Biochemist: The target is enamine deaminase RidA from an unclassified Syntrophus: METIRIRPKHFPVPVAPFSYAIKVIGGSFMFIPNQIPVDSRGQIVGKGDILSQATQVYENLKAILSERNVTFENIVKLTWYLTTRENWKPVVEVRNKYFKDKWPAATFVLLDRLSREDVLIELNAIAIIE

The starting nanobody is: EVQLVESGGGLVQAGGSLRLSCAASGFTIDDKIPYWYRQAPGKEREWVAAILSSGLTSYADSVKGRFTISRDNSKNTVYLQMNSLKPEDTAVYYCNVLEISRDTPARHYWGQGTQVTVSS

The two are predicted to dock like this:
């Protein structure tokens, strides 16, 4: 299992924690659906609180990765959804607590509303496993 | 052992001000996310404010423009400046620090709370 991070010629060094492209050689893919900011009881955490919700979706993702003994370094694609641009910076700061130096390819999407009324953030991922 | 100790609560007339403090011991707050929460009688605990290591702040809509969260990492202390207080701000105010770790579940540390009572 091997990943190769690609920076196209003449592209700037990224100012945010992402990779421009990732080539994967070998291994298997794990497709992870949208994680919403719910606890083990299915209750939305931190209504109105983007930091609690971002933490909860990343903790839910961490729990899934742990089922196959993999970490955030195994994520090659991350897609994240917000309901307002002003939440971008605080979410990136929370994200930076989970990733070290192997950044995924990332897609950001802004939507009017997400799966439930009080949900401010959702994210999904593609990870590689042996 | 981690401890969070709130102070600065009390009785104040509507329109007045209070400053809450939360002294942390047993860890440093530098790389963590301090919060203030509050709980009024018969209601669920609600978040009030948070501050990131970068200094970026976030507030509940009900307190925006009136409350200011701050931190002093050299004193390992979190503050909440509460201005233009209203009777609906009456609650027990809790200091909370969120610790995010790559290898273990994220963990909230709670203080015991300090009472704020706003009289009309």

Structural biologist: Every structure and outcome here is computed, so each verdict reflects a prediction and not a measurement.

Biochemist: Numbering sequentially along each chain, what comes of swapping nanobody serine 53 to glycine and threonine 104 to tryptophan?

Structural biologist: Predicted affinity is higher, and this mutant becomes the reference, the design we build on and compare against. Positions 53 in CDR2 and 104 in CDR3 keep their backbone hydrogen bonds to target Glu93 and Lys62, respectively, so the contacts don't explain the gain.

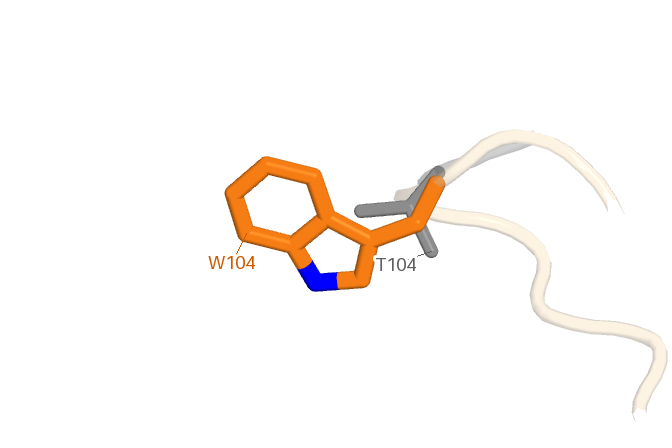
Threonine 104 to tryptophan, old side chain gray and new orange; target residues, blue in close-ups, are too distant to appear. Dashes in these pictures mark polar contacts in a single prediction; the text follows the consensus of the predictions, so the two can differ.

Biochemist: What about serine 101 to aspartate with arginine 102 to lysine?

Structural biologist: That is predicted to weaken binding greatly. In the reference CDR3, Ser101's backbone bonds to target Lys62, while Arg102 lies against target Tyr98 and Lys100 and bonds to the backbone of Tyr98 and Phe99. The mutant cannot be placed reliably, leaving the cause unclear.

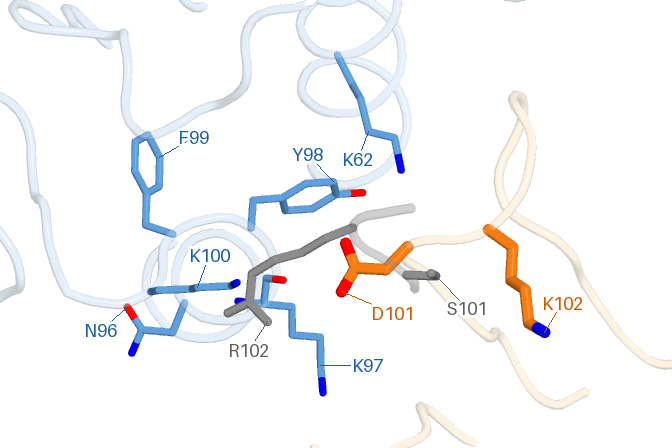
Serine 101 to aspartate and arginine 102 to lysine, overlaid on the earlier pose, with target Lys62, Tyr98, Phe99 and Lys100.

Biochemist: And isoleucine 33 to leucine plus leucine 52 to tyrosine?

Structural biologist: Predicted affinity is far lower. Position 33 in CDR1 leaves target Lys97 and only grazes Leu51, though Tyr52 retains the contacts with target Leu51, Pro90 and Glu93. Nanobody Tyr37 takes over Tyr35's hydrogen bonds to target Asp49 and Ser52, suggesting a shifted fit.

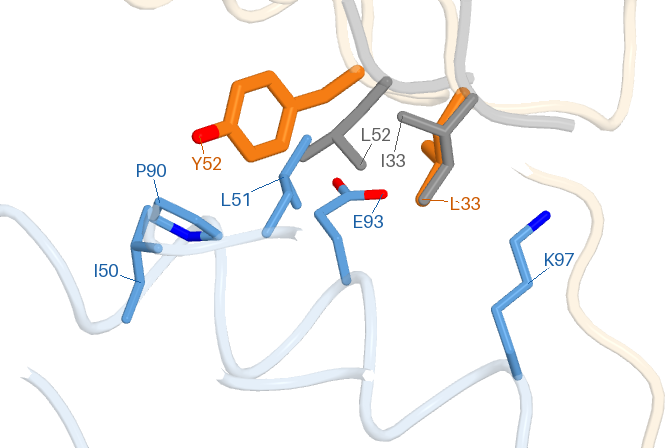
Isoleucine 33 to leucine and leucine 52 to tyrosine, with target Leu51, Pro90, Glu93 and Lys97.

Biochemist: How do leucine 56 to isoleucine and tryptophan 104 to threonine fare?

Structural biologist: Predicted affinity is essentially unchanged, so the reference stays. Either hydrophobic isomer at 56 rests against target Lys89 and Pro90, and the backbone bond from 104 to target Lys62 persists without tryptophan.

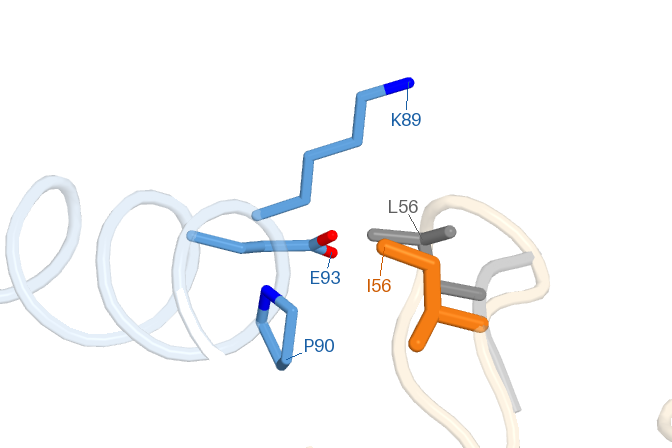
Leucine 56 to isoleucine, with target Lys89, Pro90 and Glu93.

Biochemist: What of leucine 98 to glutamine with isoleucine 100 to asparagine?

Structural biologist: Together they are predicted to weaken binding sharply. Both original CDR3 residues contact target Thr55, and Ile100 also meets target Lys97 and Tyr98. The mutant's placement is uncertain; polar amides may be poor substitutes for this hydrophobic packing.

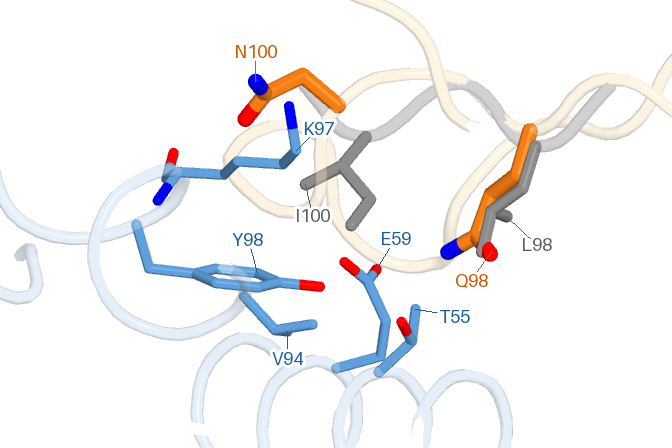
Leucine 98 to glutamine and isoleucine 100 to asparagine, overlaid on the earlier pose, with target Thr55, Lys97 and Tyr98.

Biochemist: And isoleucine 33 to tryptophan alone?

Structural biologist: Predicted affinity is much lower. Isoleucine sits against target Lys97, whereas tryptophan yields no dependable arrangement of the complex. Its double ring is probably too bulky here.

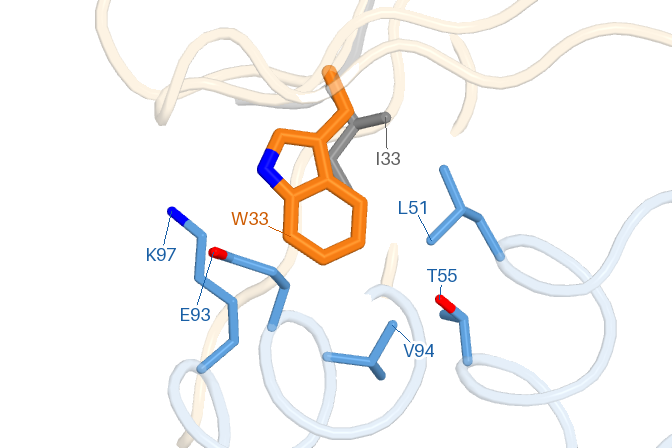
Isoleucine 33 to tryptophan, with target Leu51, Thr55, Glu93, Val94 and Lys97.

Biochemist: What does serine 54 to lysine do?

Structural biologist: This swap is predicted to weaken binding substantially. Serine hydrogen-bonds to target Glu93 through both backbone and side chain. Lysine finds no lasting partner, and nanobody Gly53 loses its Glu93 bond too. A small, well-placed hydroxyl seems to suit this carboxylate better than a long, positive side chain.

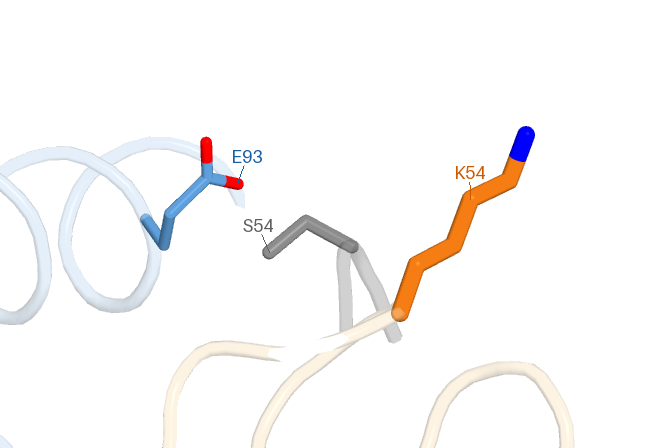
Serine 54 to lysine, with target Glu93.

Biochemist: How about aspartate 31 to asparagine and proline 105 to glycine?

Structural biologist: The pair has far lower predicted affinity. Asp31's backbone bonds to target Lys97, and Pro105 only brushes target Glu59 and Lys62. The mutant has no trustworthy placement. Glycine might loosen CDR3, but either swap could be responsible.

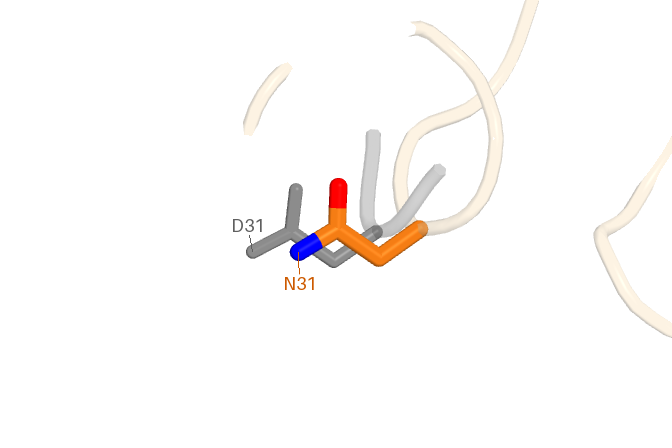
Aspartate 31 to asparagine, with no target residue near enough to draw.

Biochemist: What happens with serine 58 to arginine and tryptophan 104 to threonine?

Structural biologist: They are predicted to strengthen binding, and both enter the reference. Ser58 in CDR2 hardly reaches target Ile50; arginine lies along target Ile50, Leu51 and Pro90 and hydrogen-bonds to Asn87. Position 104 keeps its backbone bond. Arginine's hydrocarbon stem and polar tip plausibly suit this mixed patch, though its effect isn't isolated.

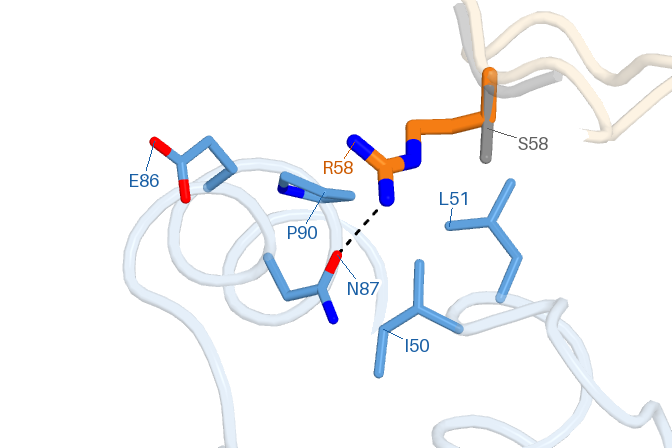
Serine 58 to arginine, with target Ile50, Leu51, Asn87 and Pro90.

Biochemist: And histidine 108 to arginine?

Structural biologist: Predicted affinity is higher, making this the new reference. Histidine at this CDR3 position has no consistent contact, while arginine hydrogen-bonds to target Ser52, probably thanks to its longer reach.

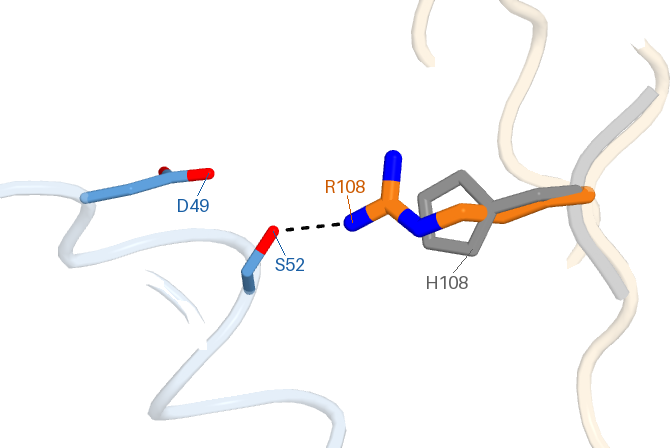
Histidine 108 to arginine, with target Asp49 and Ser52.

Biochemist: What about glycine 53 to glutamate?

Structural biologist: It leaves predicted affinity about level, so glycine stays. Glutamate retains the backbone bond to target Glu93 and adds a salt bridge to target Lys97. The cost of bringing another negative charge near Glu93 may offset that bridge.

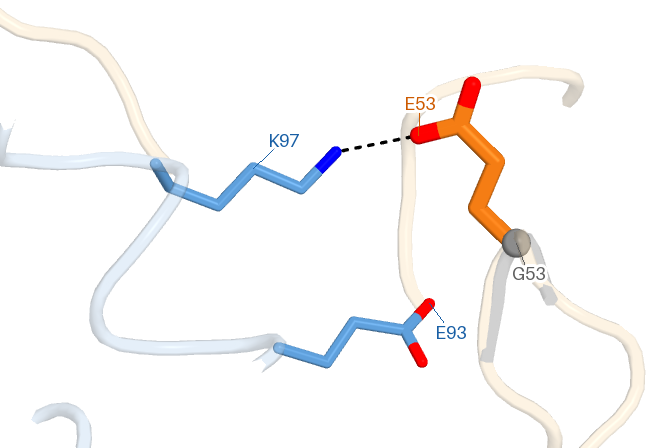
Glycine 53 to glutamate, with target Glu93 and Lys97.

Biochemist: How do arginine 102 to aspartate and arginine 108 to threonine compare?

Structural biologist: Predicted affinity is far lower. In this reference, Arg102 forms a salt bridge with target Glu73 and bonds to the backbone of Tyr98, despite lying against positively charged Lys100. Aspartate keeps only the Lys100 contact, and Thr108 loses the bond to target Ser52. Both losses could matter.

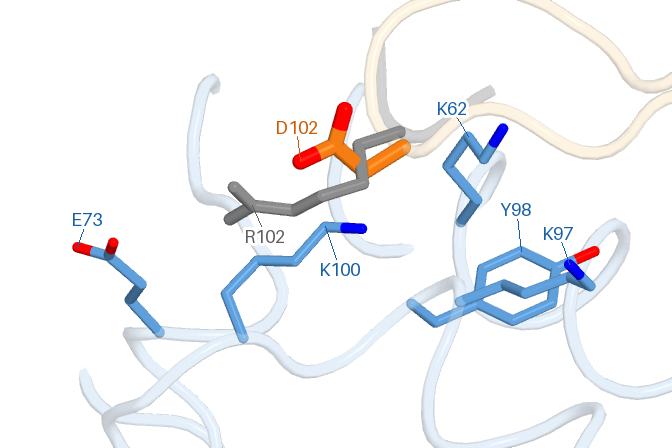
Arginine 102 to aspartate, with target Glu73, Tyr98 and Lys100.

Biochemist: And tyrosine 35 to alanine with isoleucine 100 to leucine?

Structural biologist: These swaps are predicted to weaken binding greatly. Tyr35 in CDR1 rests on target Asp49 and hydrogen-bonds to it and Ser52; alanine does neither. Nanobody Tyr37 picks up bonds to both, apparently without compensating. Leu100 keeps target Thr55 and Lys97 but trades Tyr98 for Val94, so it may contribute too.

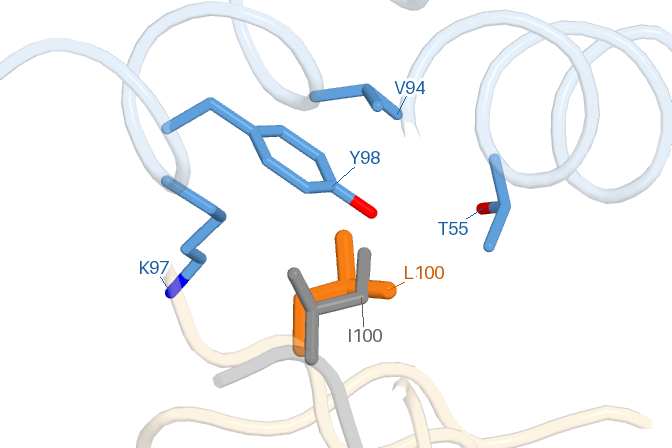
Isoleucine 100 to leucine, with target Thr55, Val94, Lys97 and Tyr98.

Biochemist: What comes of glycine 53 to arginine plus arginine 108 to isoleucine?

Structural biologist: Much lower predicted affinity. Positions 53 and 54 both lose their backbone bonds to target Glu93. Ile108 merely skims target Ser52, and its nonpolar side chain cannot replace arginine's hydrogen bond. The two effects can't be separated.

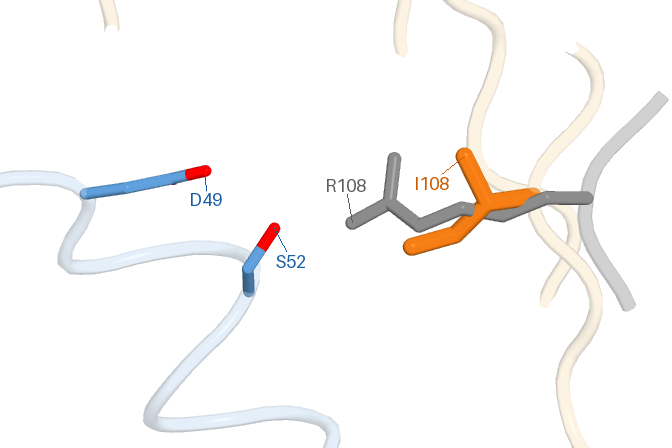
Arginine 108 to isoleucine, with target Asp49 and Ser52.

Biochemist: And isoleucine 33 to alanine with arginine 58 to glutamine?

Structural biologist: That combination is predicted to weaken binding severely. Ala33 no longer reaches target Lys97. Gln58 still meets target Ile50 and Pro90 but loses Leu51 and the Asn87 bond. Both replacements may simply be too short.

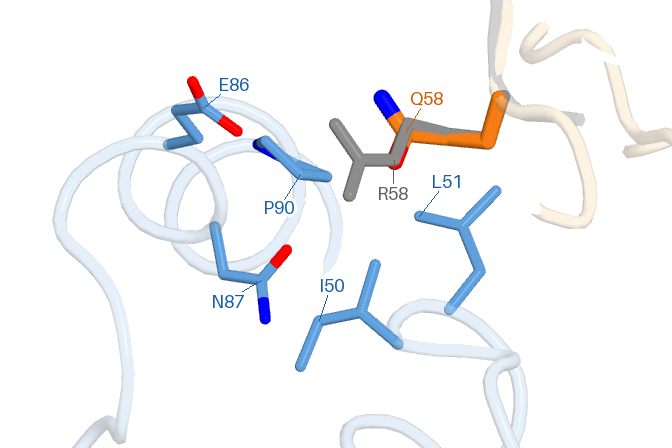
Arginine 58 to glutamine, with target Ile50, Leu51, Asn87 and Pro90.

Biochemist: Which design comes out best overall?

Structural biologist: The reference carrying serine 53 to glycine, serine 58 to arginine and histidine 108 to arginine, with threonine restored at 104. Its interface is confidently modelled, and its predicted affinity is far higher than the starting nanobody's.

Its sequence is: EVQLVESGGGLVQAGGSLRLSCAASGFTIDDKIPYWYRQAPGKEREWVAAILGSGLTRYADSVKGRFTISRDNSKNTVYLQMNSLKPEDTAVYYCNVLEISRDTPARRYWGQGTQVTVSS

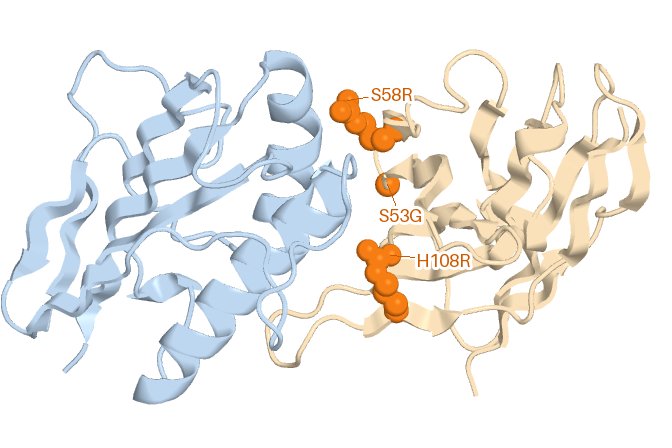
The final complex, target pale blue and nanobody pale orange, with side chains that differ from the start as orange spheres.

Biochemist: So what does this target want from a binder?

Structural biologist: The predictions favor medium-sized aliphatic side chains against its helices: nanobody Ile33, Leu52, Leu98 and Ile100, with leucine or isoleucine at 56. Around these, they favor Tyr35 bonding to target Asp49 and Ser52, and small, polar Ser54 joining the backbone of 53 to hold target Glu93. Long arginines suit 58, 102 and 108, reaching target Asn87, Glu73 and Ser52, respectively. Position 104 works through its backbone and appears tolerant.

They argue most directly against tryptophan at 33 and lysine at 54. With less certainty, because the swaps come in pairs, they discourage polar residues at 98 and 100, trimming 33 or 35 to alanine, and replacing those arginines. Complementary charge alone is no guarantee of a predicted gain; the favored side chains add contacts while preserving the existing packing and hydrogen bonds.